Fitting a minibinder to a shallow patch of ribosomal protein L1

A surface rich in glycine, alanine, proline and methionine poses an awkward chemical problem. These side chains offer no strong hydrogen bonds or charges to pair with, and they lie among lysines and small polar residues that are comfortable in water. A binder has to cover the nonpolar parts closely without stranding polar groups, either its own or the target's. Here the surface belongs to the 50S ribosomal protein L1 from a member of the DPANN group, and the binder is a 64-residue minibinder.

The target sequence, which may be one domain of the protein, is: MNKENFLAALRKLRENSKKRKFDQTVDIIINLKDVDKKNSFDTYLTLPHSIGKTVKICALVDSEYEKQAKSLADKVITKEMLGKLEAKEISKLASEYDIFIAQSSLMGQTATVFGKILGSLGKMPNPKTGGVLMPGVEMKDSVDKFRKNMRVRNRNETIIKVSFGKESFDDNMLAENANAVYENILNVLPNGEGSIKNIIIKFTMSKPVKIGKGGGEDAERKQG

The starting binder is: SYEKEFLKEFFKGVRDLGLSKEQIRIVFRYLRPFTPGISKEEFLELIRKYAPNPEFEEVYEEFQ

A model of the two together, with the target as the first chain:
């Protein structure tokens, strides 16, 4: 599987798709075979191109980052606000926002306020992935990473589904993103390509296109 | 080390919050997966330096 295979599949996907009123998400679906449920993984990928601004980012910051946060994040929680949040507000924020990033000096207070709910959701700011802003770190770099970064996990399932762009994106950009997803997943699978049953791409409301050695014809044949 | 710098900033952030023992347990549960390279002696030194509080030390001993 390479970029050219994805380009061919994208061309076929566009031929088989009806024009819609909205810009559809493009998804890659990797069906696994012979994978033990104990071989689950939960990882982050950085893609070469942005997949859009569908990721909602909440930033917990003090004065140093407040100006940057207001221009970069979808929600800003200041140190003062953090001390005043009630349980109802905490729950609402936890469900509404996808990514939480925090200034390092606020992480103790963040853990106290959000630790139970964000911990259970897997949304606590993670210092190993750039979710914690150490002194001198540019917030833009972390935000850009998370806007391009996606969580990929199989959670005891045999299917990996990843959104890698929008219908309106250039096919070359989409194919590069799809190839990056494929290569990263291949590296974490126990048997490499041997762990993969098939690969499918689709728009949100389109018929899927199966990507095989010959460019993804099988899924279309079975729709009769 | 990155882990030491993170803990330093973390403890500076919590030292004035007046946390209960239960809240300290929540904090240490969050910290545990991110500090595997920090020895007990190093962790206690960081507590004593940046967040001096006998309850922090007491709760840390419970987690060992």
């Amino acid at each position: 599987m390479n970029k050219e295979n994805f380009l061919a599949a994208l061309r076929k996907l566009r031929e088989n798709s009806k024009k819609r009123k909205f810009d559809q998400t493009v998804d890659i679906i990797i069906n696994l075979k012979d994978v033990d449920k104990k071989n689950s993984f939960d990882t982050y990928l950085t893609l070469p191109h942005s997949i859009g601004k569908t990721v909602k980012i909440c930033a917990l910051v003090d004065s140093e980052y407040e100006k940057q946060a207001k221009s970069l994040a979808d929600k800003v929680i200041t140190k003062e606000m953090l001390g005043k949040l009630e349980a109802k507000e905490i729950s609402k924020l936890a469900s509404e926002y996808d990514i939480f990033i925090a200034q390092s000096s606020l992480m103790g207070q963040t853990a106290t306020v959000f630790g139970k709910i964000l911990g259970s959701l897997g949304k606590m700011p993670n210092p190993k992935t750039g979710g914690v802003l150490m002194p001198g770190v540019e917030m833009k770099d972390s935000v850009d990473k998370f806007r391009k970064n996606m969580r990929v996990r199989n959670r005891n399932e045999t299917i990996i589904k990843v959104s890698f762009g929008k219908e309106s994106f250039d096919d070359n950009m989409l194919a590069e993103n799809a190839n990056a997803v494929y290569e990263n997943i291949l590296n974490v699978l126990p048997n490499g390509e041997g762990s993969i049953k098939n690969i499918i791409i689709k728009f949100t409301m389109s018929k899927p296109v199966k990507i095989g050695k010959g460019g993804g014809e099988d899924a279309e044949r079975k729709q009769g | 080390s990155y882990e030491k710098e993170f803990l330093k900033e973390f403890f500076k952030g919590v030292r004035d919050l007046g946390l209960s023992k239960e809240q300290i347990r929540i904090v240490f549960r969050y910290l545990r997966p991110f500090t595997p390279g920090i020895s007990k002696e190093e962790f206690l030194e960081l507590i004593r330096k940046y967040a001096p509080n006998p309850e922090f030390e007491e709760v840390y001993e419970e987690f060992q």

All structures and binding effects described here are computed, and none has been tested by experiment.

The site runs from a helical stretch of the target, S104 to G119, into a mostly loop region, M124 to P135. From the binder's first helix, Y2 and F6 lie against target P127 and M134, and Y2 hydrogen bonds to the P127 backbone. Binder E9 meets target S104 and P135, F10 covers target M107 and G108, and V14 also rests on G108. In the connecting loop, binder L17 and L19 touch target Q109 and T112, respectively. The second helix brings Q23 to target T112, Y30 to target M107, A111 and M124, and F34 to target N126, P127 and K128. Binder Y30 also hydrogen bonds to the backbone of target P125.

Every substitution is made in the binder. Each design is built on and compared with the reference, the best design so far, which at first is the starting sequence.

The first design carries G13P and V14P, and its predicted affinity falls sharply. In the reference, G13 grazes target S105 and V14 sits on target G108, but the variant has no reliable bound structure. Proline lacks the amide hydrogen needed for helical hydrogen bonding, so two in succession probably distort the first helix.

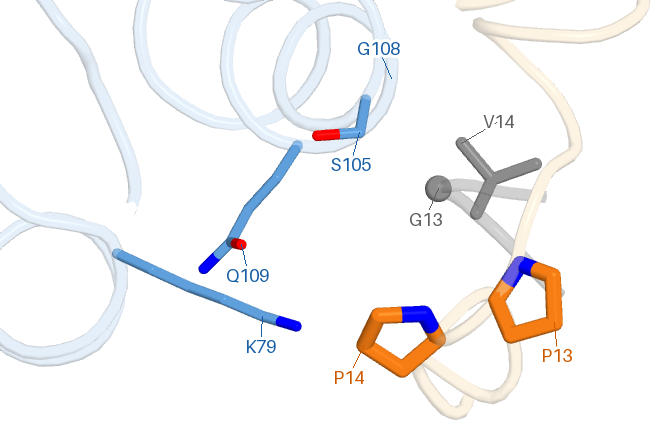
G13P and V14P overlaid on the reference pose near target S105, G108 and Q109, with old side chains in gray, new ones in orange and target residues in blue. These views use one predicted model apiece and draw its polar contacts as dashes; some don't hold up in repeat predictions, and the text doesn't count them.

With F6K and V14I, the design is expected to be a much weaker binder. The model cannot place it with confidence. F6 normally covers target P127, V132 and M134, a nonpolar cluster that seems a poor home for a charged lysine. Isoleucine also adds bulk over target G108, so either substitution could contribute.

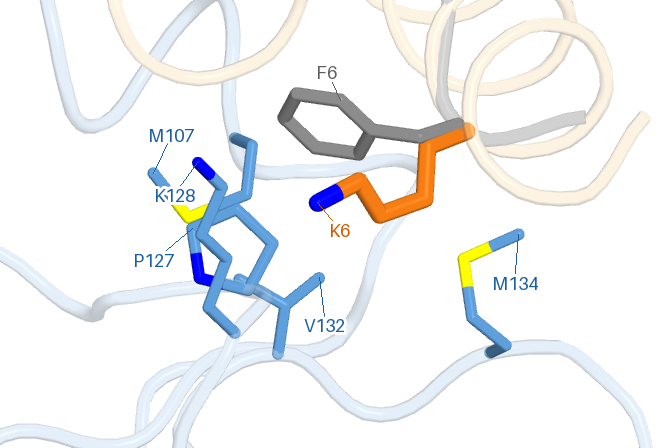
F6K overlaid on the reference pose beside target M107, P127, V132 and M134.

Combining L19F with Y30R leaves predicted affinity about the same. F19 lies on target G108 and Q109, whereas the leucine touched T112. R30 gives up target M107, M124 and the hydrogen bond to P125, keeps A111, and both contacts G115 and hydrogen bonds to its backbone. Binder F34 picks up target M124 and P125 while releasing K128, and binder E9 and V14 lose target S104 and G108, respectively. Gains and losses appear to balance, and the reference is unchanged.

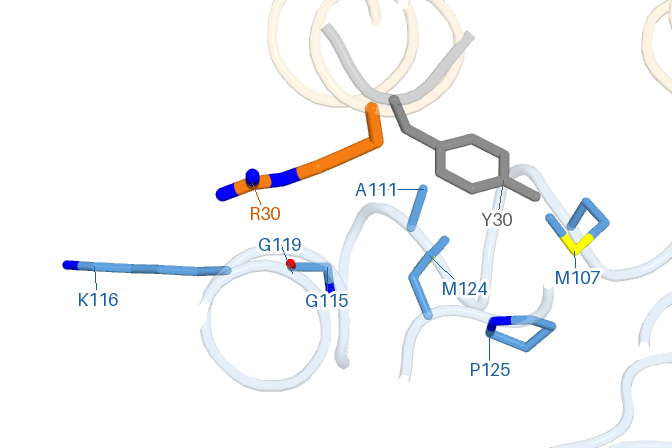
Y30R with target M107, A111, G115, M124 and P125.

V27E, on its own, is predicted to destabilize the complex severely. The valine in the second helix only brushes target G108, A111 and T112, yet with glutamate no dependable pose emerges. A carboxylate here would probably lose its water without finding a positive partner. Even a lightly touching position can be selective about its chemistry.

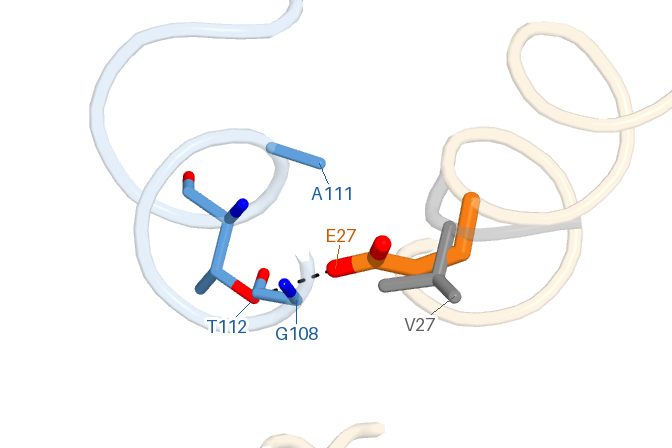
V27E facing target G108, A111 and T112.

The design with L19A and Y30K is far less likely to bind, by the model. Its placement is uncertain, so the new contacts cannot be read. Alanine shortens the side chain that reached target T112, and lysine removes the ring from target M107, A111 and M124. Since arginine at position 30 was tolerated alongside F19, positive charge alone is an unlikely explanation. Weakening both positions together may be the problem.

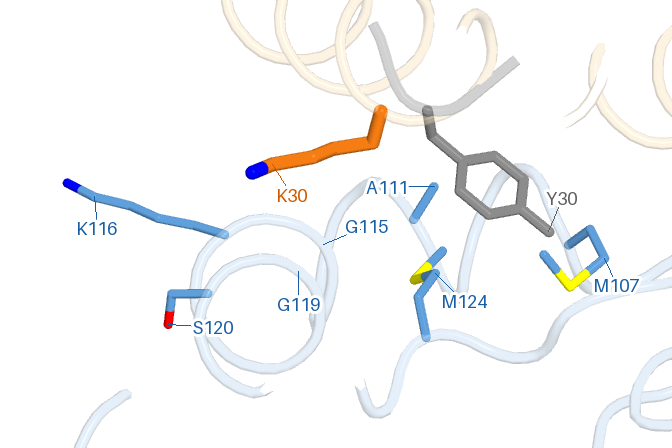
Y30K with target M107, A111, G115, K116 and M124.

F34R makes little difference to predicted affinity. Arginine retains the contacts with target N126 and P127, plausibly because its long chain and flat end can lie where the ring did, but it no longer touches K128. That target lysine now forms a salt bridge with binder E3, while binder Y30 loses target A111. The exchange brings no net benefit and is not kept.

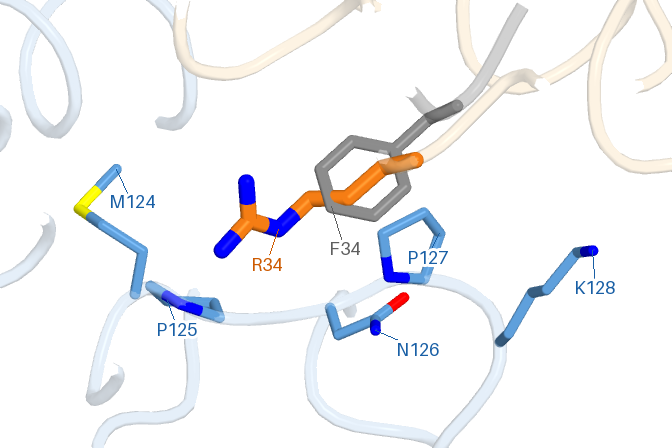
F34R beside target N126, P127 and K128.

When V27M and F34Y are introduced together, predicted affinity rises. Y34 covers the same target N126, P127 and K128 as the phenylalanine, and M27 only skims target A111, so the contacts offer no clear explanation. Methionine is flexible and uncharged, which may suit a spot where glutamate fared badly, and tyrosine adds a polar tip while preserving the ring. Neither can be credited separately, and both pass into the new reference.

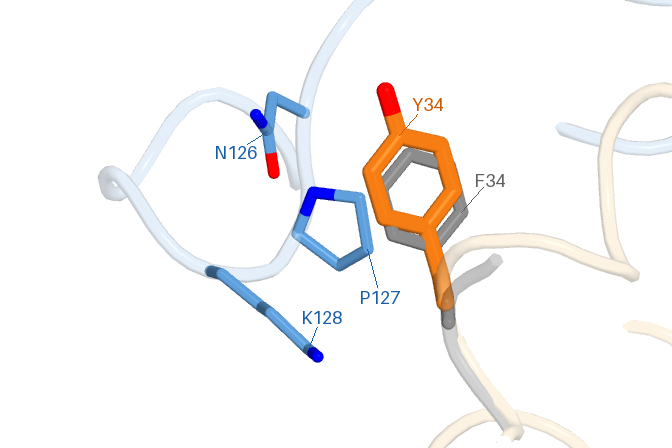
F34Y beside target N126, P127 and K128.

Next come G13Q, Q23F and Y30V, and predicted affinity decreases steeply. No convincing complex is modeled. Glutamine adds bulk near target S105, phenylalanine replaces a polar side chain against target T112, and valine is probably too short to span the surface that Y30 covers. Any of these could be responsible.

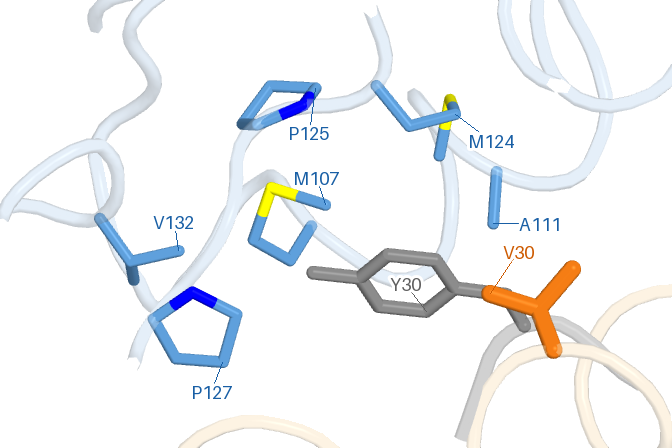
Y30V overlaid on the reference pose near target M107, A111, M124 and P125.

E5H with Y30N gives a design that is expected to be a far weaker binder. It too lacks a trustworthy pose. E5, in the first helix, has only a glancing contact with target M134, which makes the loss of the extensively engaged Y30 the likelier cause. Asparagine is short and polar, a poor match for target M107 and M124, although the histidine cannot be ruled out.

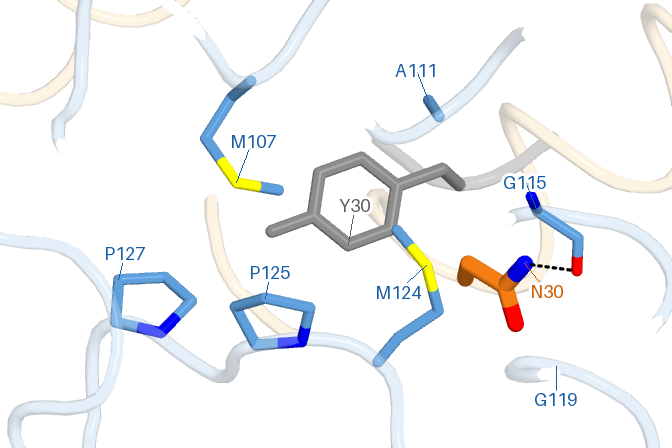
Y30N with target M107, A111, M124 and P125.

Together, F6V, Y34H and P36A are predicted to destabilize the complex greatly. In the reference, F6 and Y34 both lie on target P127, and the loop residue P36 is at the edge of target K128. The variant's position is unresolved. Shrinking both rings may leave the target proline poorly covered, and alanine may loosen the binder's loop, but these effects cannot be separated.

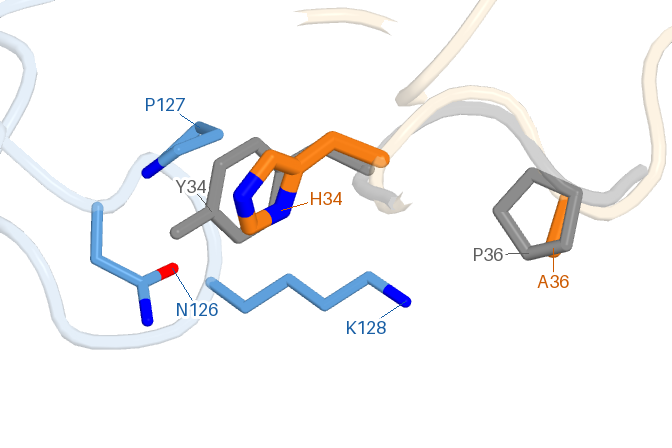
Y34H and P36A overlaid on the reference pose near target N126, P127 and K128.

For V14T with Y34R, predicted affinity holds roughly steady. Threonine resembles valine in shape but is more polar, and it makes only faint contact with target G108. R34 keeps target P127 while letting go of N126 and K128. Binder M27 gains target T112 as L19 loses it, and binder E9 leaves target S104. Position 34 again accommodates arginine, but the reference keeps V14 and Y34.

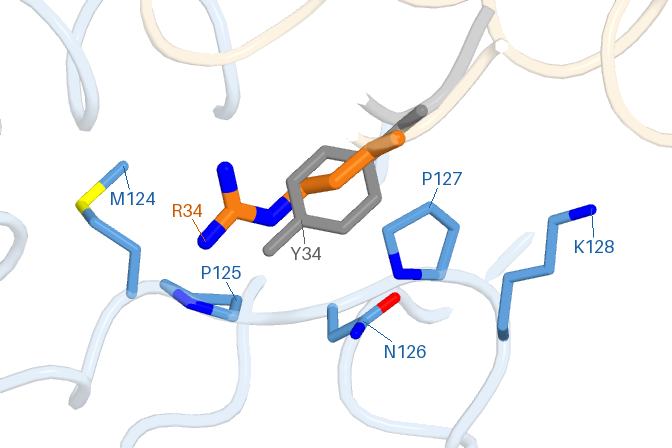
Y34R near target N126, P127 and K128.

With the single substitution F28L, the design is more likely to bind, by the model. Neither side chain at this position in the second helix has a lasting contact with the target. Its neighbor M27, however, now settles on target G108 and T112, while binder L19 loses T112 and binder Y30 loses target A111. The smaller residue may change how the helix sits, improving the fit indirectly. L28 joins the reference.

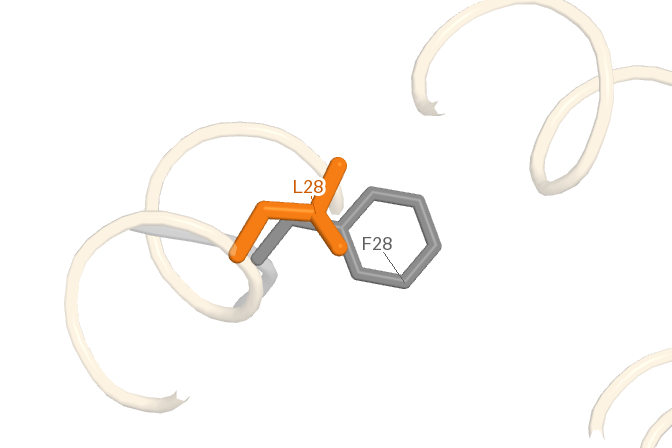
F28L, with no target residue close enough to be drawn.

Y2F has essentially no effect on predicted affinity. Removing the hydroxyl removes the hydrogen bond to the backbone of target P127, but the ring still lies on P127 and target M134, and binder E3 gains a salt bridge with target K128. The ring may matter more than the hydrogen bond, or the salt bridge may compensate. The reference retains Y2.

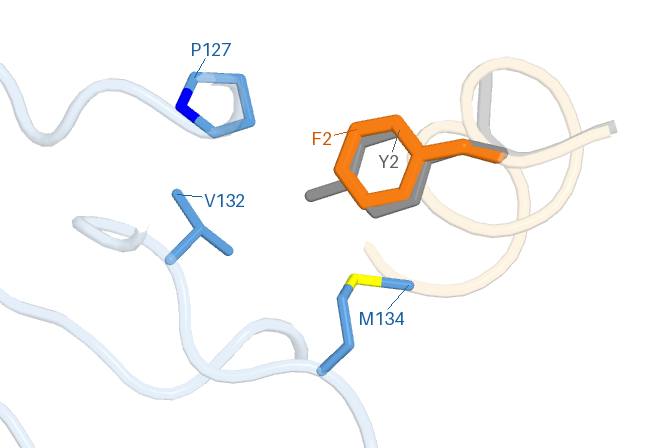
Y2F beside target P127, V132 and M134.

The following design combines L7A, F10V and I38V, and predicted affinity increases. Position 7 in the first helix and position 38 in a loop make no persistent target contact before or after. F10 rested on target M107 and G108, whereas V10 only grazes these and S104. Binder F6 now reaches M107, and binder Y30 trades M107 for target G115 and K116. Binder I26 loses target G115, and M27 loses target T112. The smaller side chains may let the helices reseat on the target, though no single substitution can be given the credit. All three are carried forward.

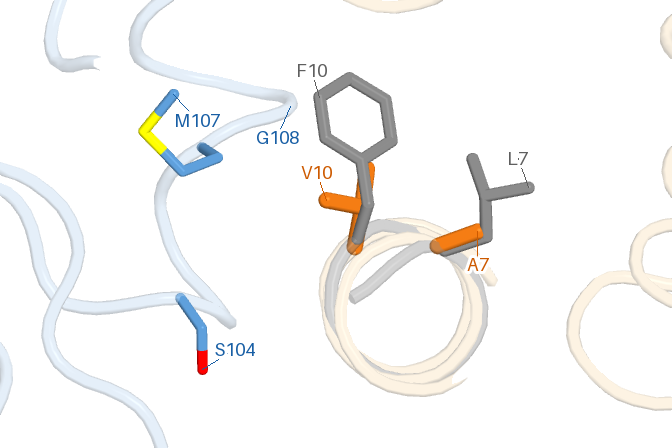
F10V and L7A, with target S104, M107 and G108.

Pairing E5A with L17M leaves the design about as likely to bind, by the model. A5 stays at the fringe of target M134, as the glutamate did, and M17 takes over leucine's contact with target Q109. Position 5 appears not to need its charge, and the two nonpolar chains at position 17 seem to do the same job. Neither substitution is adopted.

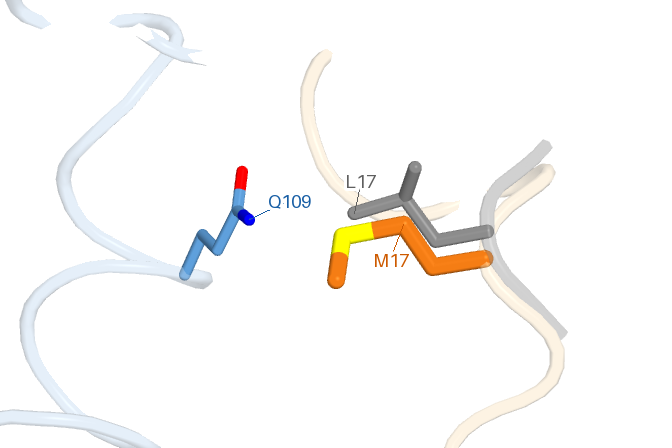
L17M beside target Q109.

The best design overall therefore carries L7A, F10V, V27M, F28L, F34Y and I38V. It is expected to be a much stronger binder than the starting sequence, and its interface is modeled with confidence.

Its sequence is: SYEKEFAKEVFKGVRDLGLSKEQIRIMLRYLRPYTPGVSKEEFLELIRKYAPNPEFEEVYEEFQ

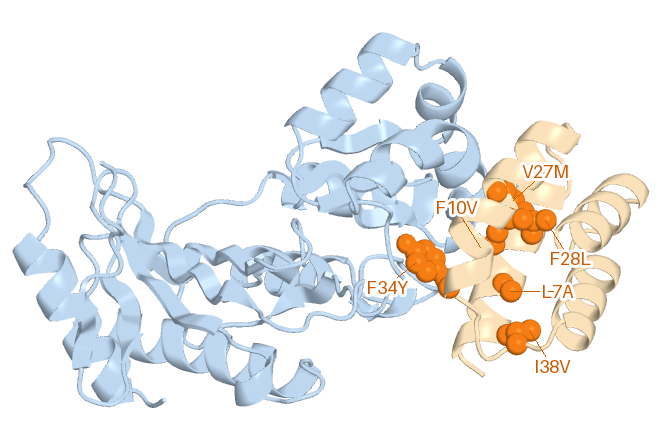
The final complex, with the target in pale blue, the binder in pale orange and the side chains that differ from the start as orange spheres.

The predictions favor a binder that lays large, flat side chains around target P127. Binder Y2 covers P127 and target M134, F6 covers P127 with target M107 and V132, and Y34 lies along target M124 to P127, hydrogen bonding to the backbones of M124 and P125 in the final model. Phenylalanine serves about as well at position 2, and arginine at position 34. Binder E9 borders this region at target S104, M134 and P135.

Along the target helix, the models favor mostly nonpolar coverage: binder V14 and M27 over target G108, L17 on target Q109, and L31 on target M107 and A111, with the polar Q23 against target T112. Binder position 30 appears to need a long side chain with a flat end, either tyrosine, which finally lies on target G115, K116 and G119, or arginine when accompanied by F19. More bulk is not always preferred, since leucine is favored over phenylalanine at position 28 and smaller residues at positions 7, 10 and 38 are favored as a set. The clearest thing to avoid is glutamate at position 27. On the evidence of combined substitutions, the predictions also argue against consecutive prolines in the first helix, lysine or valine at position 6, and lysine, valine or asparagine at position 30.